# Mutating a nanobody against an acidic site on a BFN domain

An acidic protein surface is awkward to bind, because its carboxylates give up water reluctantly and need polar partners once buried. The site on this BFN domain-containing protein combined an acidic helix and loop with exposed strand backbone and a few nonpolar side chains.

Target sequence: MAVRVKARVRSGGNEIIGYALVNSGYETDSPELLVPSEMAEALGVYPNVKEAVVERYRAVGGSEVRMLRLREAGEVEVLAEGRSSQPVRCDLVVSEGEDELIISDKLASKLGIVIIDPGEGVWCFRDELGKRERR

Starting nanobody: QVQLQESGGGLVQPGGSLRLSCAASGDVSSIIRMGWYRQSPGKQRELVATINSNGNPYHVYSVKGRFTISRENAKNAWYLQMNSLKPEDTGVYYCHARDRDLERSWGQGTQVTVSS

Predicted starting complex, target first:
Amino acid sequence: MAVRVKARVRSGGNEIIGYALVNSGYETDSPELLVPSEMAEALGVYPNVKEAVVERYRAVGGSEVRMLRLREAGEVEVLAEGRSSQPVRCDLVVSEGEDELIISDKLASKLGIVIIDPGEGVWCFRDELGKRERR
Amino acid sequence: QVQLQESGGGLVQPGGSLRLSCAASGDVSSIIRMGWYRQSPGKQRELVATINSNGNPYHVYSVKGRFTISRENAKNAWYLQMNSLKPEDTGVYYCHARDRDLERSWGQGTQVTVSS
């Protein structure tokens, strides 16, 4: 079990909604969201990748994975009972092999997410620390 | 190889409901991701909803609160419950599967028409 938050992801005039994994240790220089290719298609940013930067990564187990970075192409809002985060602009990193949205540490920080109990999937917004817990 | 067959489409008035079903046959153990796409007149085929390996659903925002994807692994089937239908939901709906080699399979499509 891990922390997952319901997210609204926007790019241009297109939007998707679903749960995103808050992956502690997903360290980046800028806020970024890892996006499965089907969802990137729905956002209108894949496969038409004229402004993308192709990046190659080595996965656990040694296989090489290609990812496409689209700088500042996305906007993420966390949706929770009774409120939402402010929208946060981020890079979109498209992966054909990944099957869920994944929030980087810098994106999580800007969204105001505080992980309370990662094993039980417990989190809160920063301004709720000590007052309210969410799952 | 995976074969997909949709059912449940039809003509419905605005505000109405339909439930689409997709039945998978063939090499069904290879399926890792399941979804629904639609193609409206004059547009390209677009994702409506997908359900990942953890059972978590994803929807395009325009159907939030109205459509729900679900799956029934024992029957190798997944569903799209469509409530509060609008004329802009009119189109051909396709079920979709991705296998462990990332190959895509499609059904033949079922027509959904929302008209008064």

Residues are numbered sequentially along each chain, without an antibody numbering scheme. All structures and binding effects described here were computed, and none was measured experimentally.

Initially, the binder's R33, R98 and R104 formed salt bridges with the target's helix at E38 and E41. Its CDR2 reached target D99 and the strand around I17. Each trial mutated the binder and was compared with the baseline, the best design up to that point.

## Trial 1: P57G + Y58I + R98D

P57G + Y58I + R98D gave a large predicted loss, with no reliable binding pose. In CDR2, P57 had only grazed the target, but Y58 had lain against target G18, Y19, M39, E100 and L101. In CDR3, aspartate replaced a salt-bridge partner of target E38 with a like charge. Lost packing and repulsion were both plausible causes.

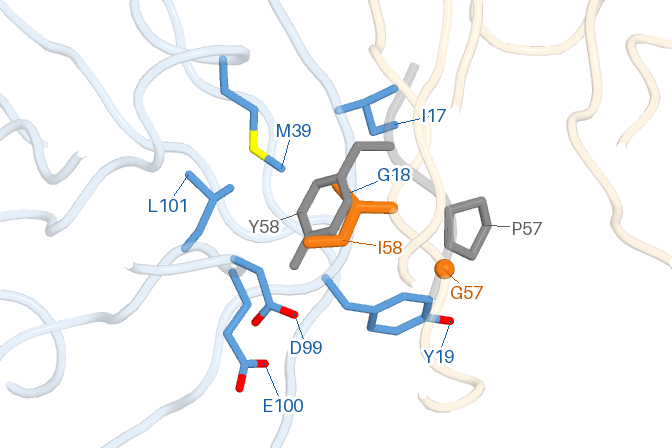
Y58I and P57G overlaid on the earlier pose near target G18, Y19 and M39, with old side chains gray, new ones orange and target residues blue. The close-ups each come from a single predicted structure, whose polar contacts are dashed; a bond that most other predictions lack is treated as absent in the text.

## Trial 2: R33L

R33L produced a predicted gain and became the baseline. Leucine in CDR1 still rested against target E38 and D99, though without the salt bridge to E38. Binder S53 lost its backbone hydrogen bond to D99, while binder R98 gained bonds to the backbone of target E96 and E98. A smaller, neutral neighbor may have let R98 settle against that loop.

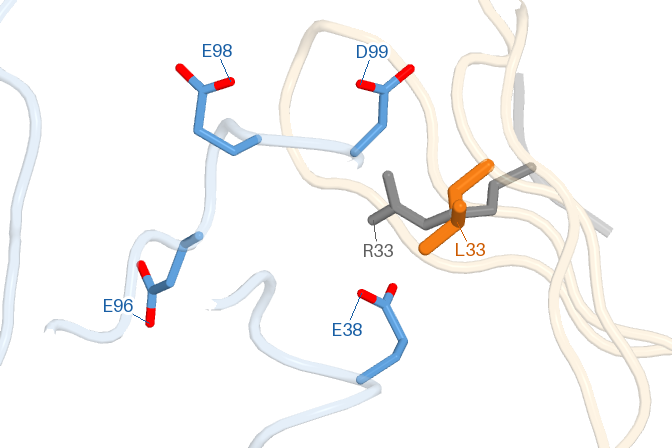
R33L beside target E38, E96, E98 and D99.

## Trial 3: S53Y

S53Y left predicted binding essentially unchanged and was not kept. This CDR2 position traded a hydrogen bond to target D99 for aromatic contact with it, and binder N52 lost its bond to the D99 backbone. The added packing perhaps offset the missing bonds.

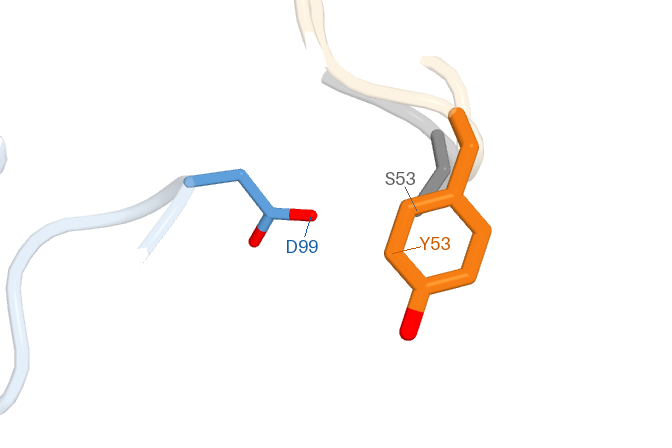
S53Y beside target D99.

## Trial 4: R104E

With R104E, the nanobody was much less likely to bind, by the model. The CDR3 arginine had hydrogen-bonded to target S37 and formed salt bridges with E38 and E41. The variant could not be placed with confidence, probably because glutamate faced the acidic helix with a like charge.

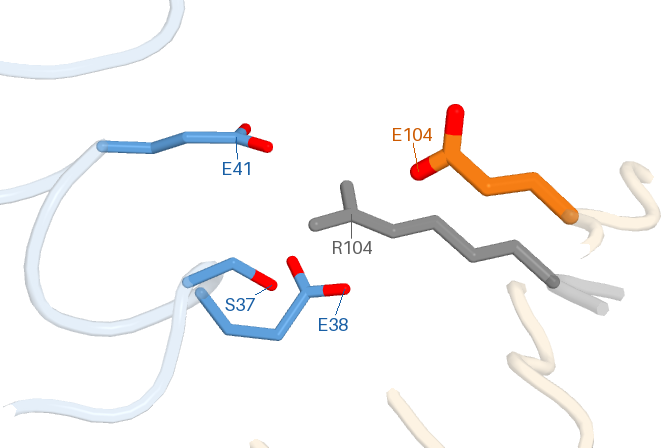
R104E near target S37, E38 and E41.

## Trial 5: P57M + R98K + E103R

P57M + R98K + E103R was a predicted gain, and all three mutations entered the baseline. K98 preserved the salt bridge to target E38 and the bonds to the E96 and E98 backbone. M57 remained peripheral, and R103, like its predecessor, had no persistent target partner. Binder L102 gained contact with target G97, while N52 lost its bond to the target's D99 backbone. A more positive CDR3 may have suited the acidic site, but no mutation could be credited individually.

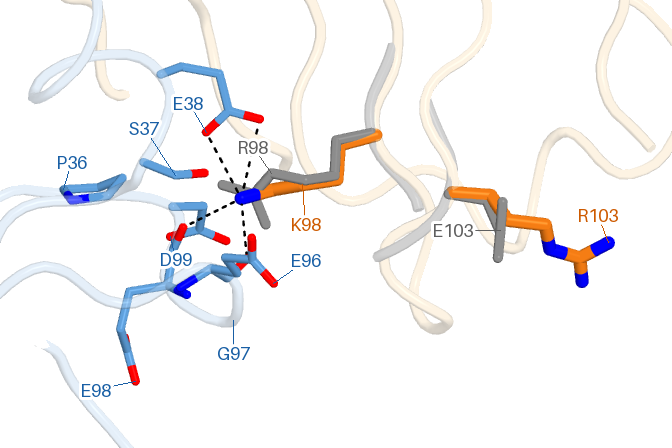
R98K and E103R near target E38, E96, G97 and E98.

## Trial 6: L33R + H59F + R104S

A large predicted loss followed L33R + H59F + R104S. Arginine restored position 33's salt bridge to target E38, and F59 in CDR2 kept the backbone pairing with target I17. However, S104 gave up the salt bridge to target E41, framework Y37 lost its bond to that glutamate, and K98 lost its bond to the target's E96 backbone. Leaving E41 without these partners may have contributed.

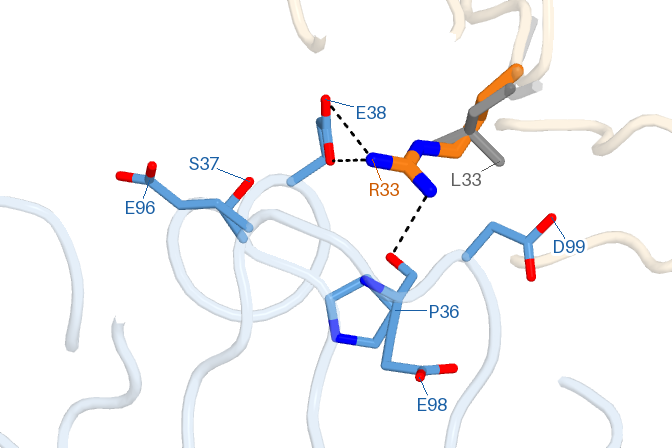
L33R near target E38, E98 and D99.

## Trial 7: K98Y

K98Y made the design far less likely to bind, by the model, and no dependable pose emerged. Lysine had linked target E38 to the backbone of E96 and E98. Tyrosine can donate a hydrogen bond, but its rigid, neutral ring presumably could not fill both roles.

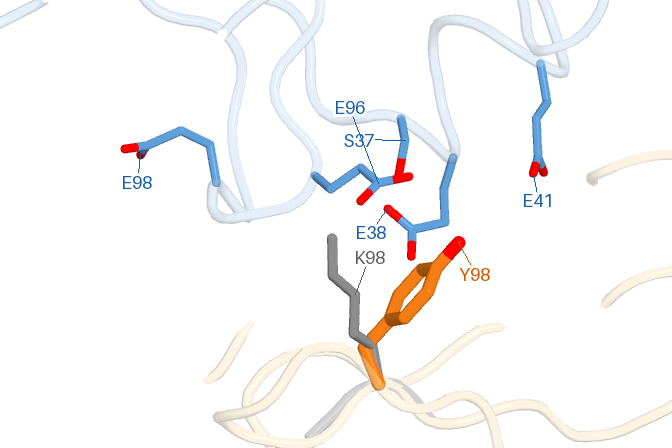
K98Y laid onto the earlier pose near target E38, E96 and E98.

## Trial 8: N52K + Y58F + L102M

N52K + Y58F + L102M brought a large predicted loss and left the pose uncertain. N52 had hydrogen-bonded to target D99, Y58 to the target's Y19 and L101 backbone, and L102 in CDR3 had rested against target E96 and G97. Removing the tyrosine hydroxyl or lengthening residue 52 could each have disturbed the fit.

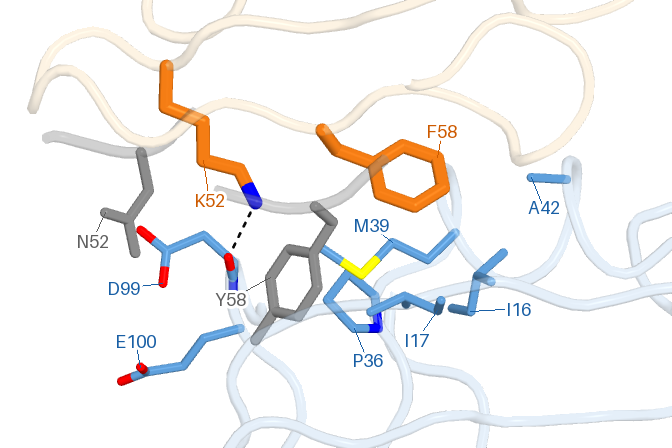
Y58F and N52K near target I17, M39, D99 and E100.

## Trial 9: L33R + N52Y + H96R

By the model, L33R + N52Y + H96R was much less likely to bind. R33 formed a salt bridge with target E38, and Y52 hydrogen-bonded to E38 instead of D99. In CDR3, R96 bridged to target E38 and E41, where histidine had simply touched E38. Yet the nanobody moved, separating framework L47 from target M39 and A42, and N56 from target E100. The larger side chains may have crowded the helix.

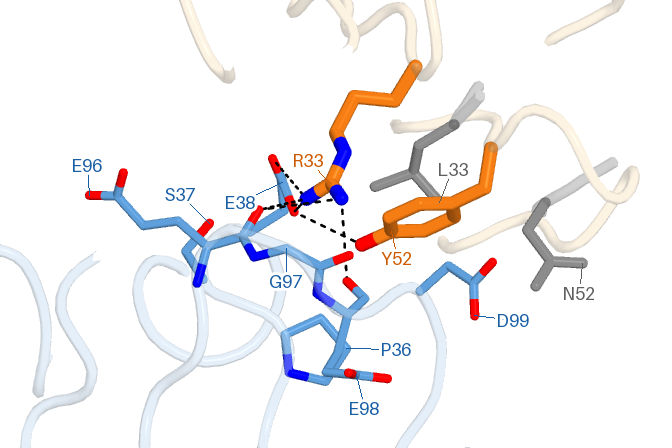
L33R and N52Y near target E38, E96, E98 and D99.

## Trial 10: L33M + N52R + N56S

The predicted loss from L33M + N52R + N56S was large, with no trustworthy pose. L33 and N52 had both adjoined target D99, while N56 in CDR2 had hydrogen-bonded to target E100 and the Y19 backbone. Arginine may have been too long for its space, or serine too short to reach its partners.

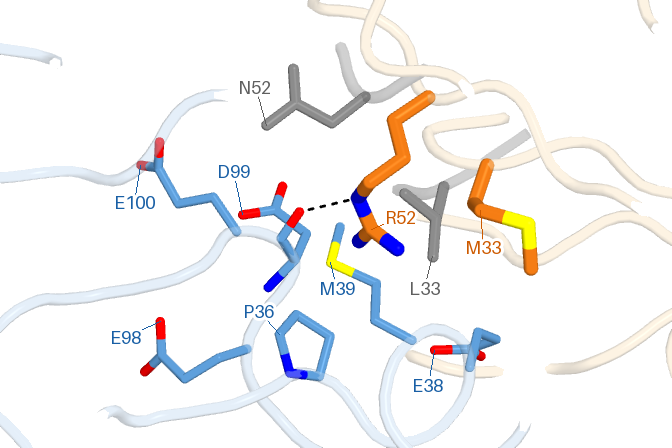
N52R and L33M near target E38, M39 and D99.

## Trial 11: T50Y + Y58I + H59L

T50Y + Y58I + H59L registered a large predicted loss. In CDR2, Y50 kept threonine's contact with target M39 and also reached E38 and the D99 backbone, while L59 retained the pairing with target I17. I58 still touched target G18, M39 and L101, but lost tyrosine's hydrogen bonds and its contact with Y19 and E100. Binder N56 also let go of Y19. Weaker anchoring along the strand was a plausible cause.

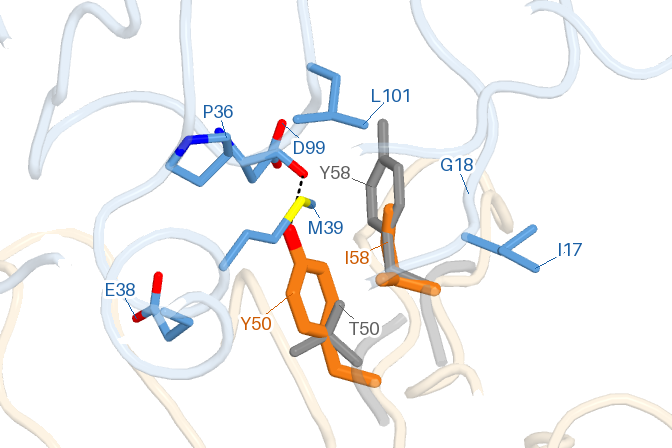
Y58I and T50Y near target G18, M39, D99 and L101.

## Trial 12: L33F + K98E + R104E

L33F + K98E + R104E was far less likely to bind, by the model, which found no convincing pose. Both basic partners of target E38 and E41 became acidic, suggesting repulsion. The effect of phenylalanine's bulk beside target E38 and D99 could not be separated from this.

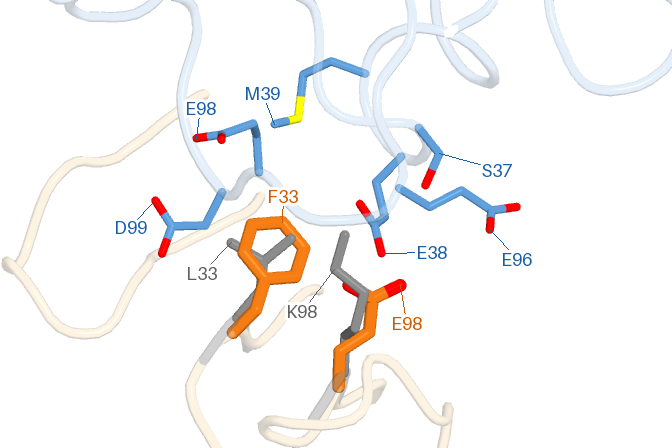
K98E and L33F laid onto the earlier pose near target E38, E98 and D99.

## Trial 13: I32T + H59T + K98N

For I32T + H59T + K98N, the result was a large predicted loss. Position 32 in CDR1 stayed marginal, and T59 maintained the backbone pairing with target I17. N98 offered target E38 a hydrogen bond in place of a salt bridge and no longer reached the loop backbone. Binder N52 and L102 also loosened their hold on that loop. Asparagine probably lacked the necessary charge and length.

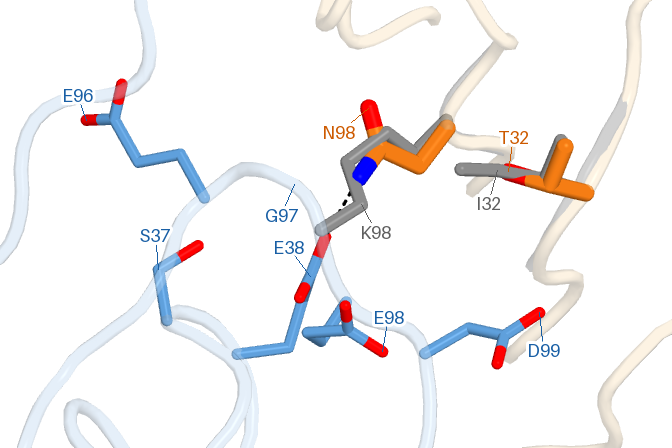
K98N and I32T near target E38, G97 and D99.

## Trial 14: L33D + N52R + N56H

L33D + N52R + N56H led to a large predicted loss and an unresolved pose. Aspartate introduced negative charge where leucine had met target E38 and D99. The other mutations replaced the asparagines bonded to target D99, E100 and Y19, so repulsion and disrupted hydrogen bonding may both have mattered.

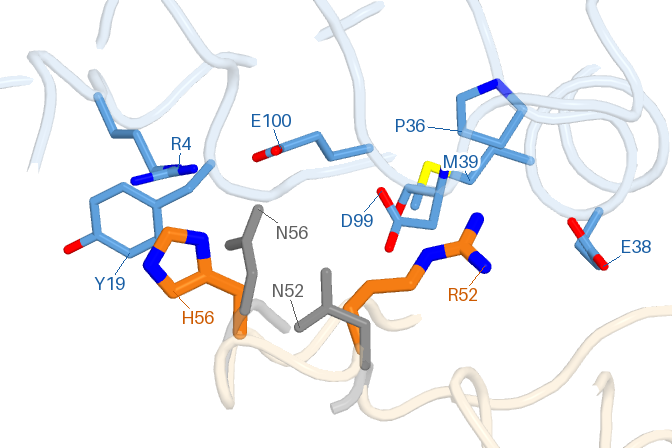
N52R and N56H near target Y19, D99 and E100.

## Trial 15: R103G

R103G caused a predicted loss, although neither residue engaged the target consistently. Binder L102 lost contact with target E96 and G97, and L47 with target M39. The effect appeared indirect: glycine may have loosened CDR3, or removed charge that attracted the target from a distance.

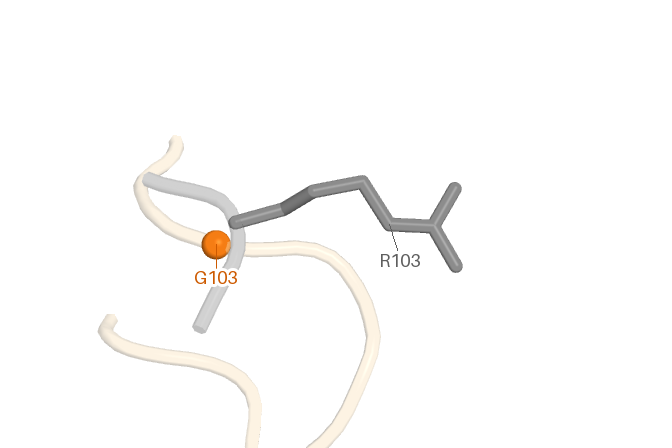
R103G, with no target residue close enough to be drawn.

## Trial 16: K98L

K98L incurred a large predicted loss, and the model could not position it reliably. Leucine kept a hydrocarbon surface but lacked the ammonium group that had paired with target E38 near the E96 and E98 backbone. As with tyrosine, the result suggested that packing could not substitute for charge here.

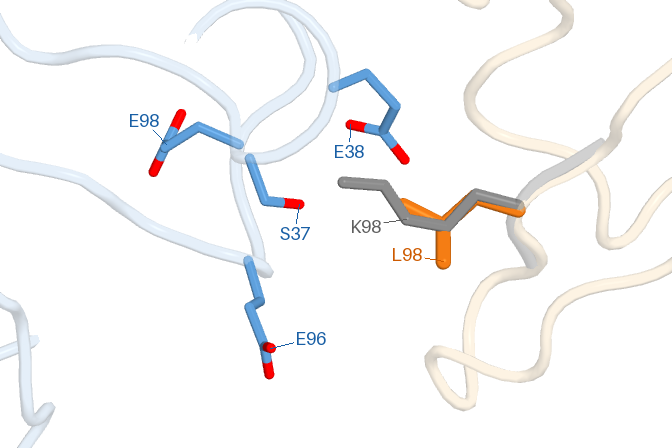
K98L laid onto the earlier pose near target E38, E96 and E98.

## Trial 17: N56L + Y58G + R104E

N56L + Y58G + R104E left the nanobody much less likely to bind, by the model. L56 exchanged hydrogen bonds for contact with target G18, M39 and L101, which Y58 had covered. G58 only brushed the surface, and E104 lost the salt bridge to target E41. The binder was displaced, breaking H59's pairing with target I17. A new salt bridge from framework K64 to target E15 apparently could not compensate.

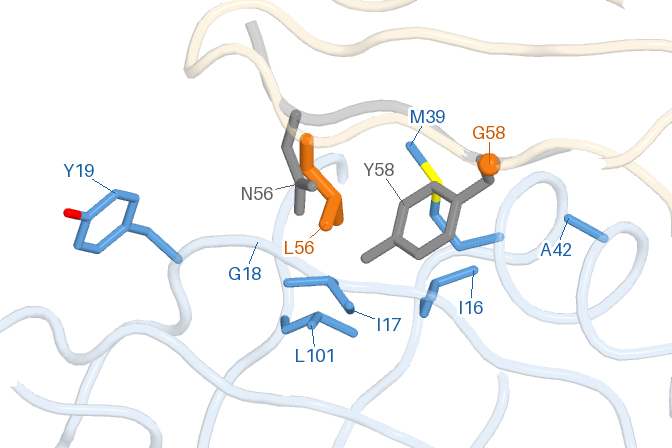
Y58G and N56L near target G18, Y19, M39 and L101, with the old binder laid onto the new pose.

## Trial 18: L33W + L102M + R104N

L33W + L102M + R104N yielded a large predicted loss without a credible pose. Tryptophan added bulk beside target E38 and D99, methionine replaced the leucine against target E96 and G97, and asparagine removed the charge facing target E41. Crowding or the missing charge might have been responsible.

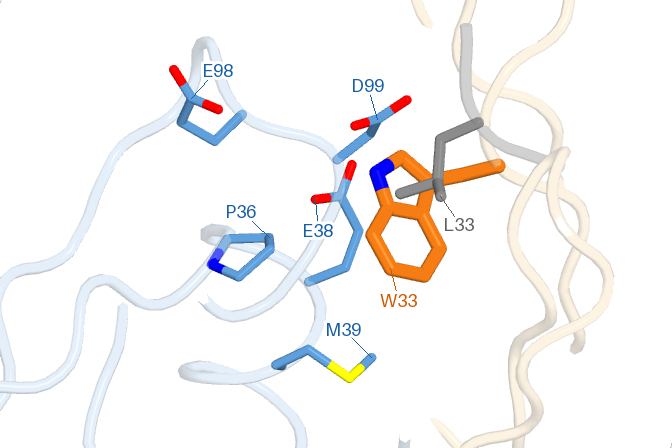
L33W near target E38, M39 and D99.

## What the predictions favor

The best design came from trial 5 and carried R33L + P57M + R98K + E103R. It had a confidently modelled interface and showed a large predicted gain over the start.

Final nanobody: QVQLQESGGGLVQPGGSLRLSCAASGDVSSIILMGWYRQSPGKQRELVATINSNGNMYHVYSVKGRFTISRENAKNAWYLQMNSLKPEDTGVYYCHAKDRDLRRSWGQGTQVTVSS

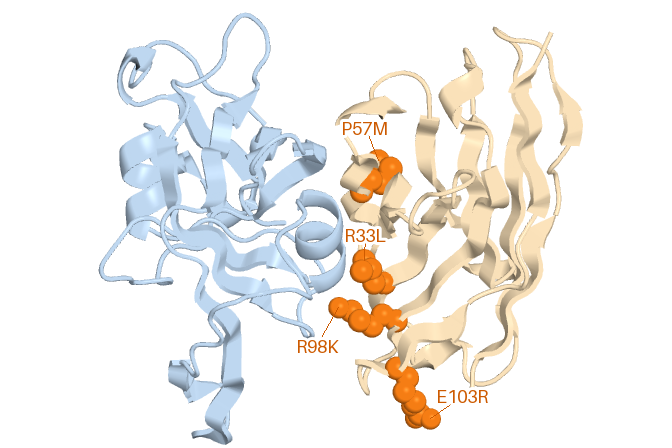
The final complex, with the target pale blue, the binder pale orange and side chains differing from the start as orange spheres.

The predictions favor long, basic side chains at binder position 98, serving target E38 and the loop backbone, and at 104, facing target E41. Arginine is also preferred to glycine at 103. Positive charge is not rewarded everywhere, since leucine outperformed arginine at 33.

Along the target's strand and loop, the favored design keeps Y58 for packing and hydrogen bonding, compact polar asparagines at 52 and 56, and backbone pairing through 59 and 61. Binder L47 and T50 cover target M39, and L102 rests against the loop. Support for these choices is less direct, because they were mutated only in combination or not at all. Position 53 tolerated tyrosine without benefit.

The predictions argue most clearly against neutral residues at 98 and glutamate at 104. More tentatively, they discourage acidic or bulky residues at 33, larger ones at 52, and replacing Y58.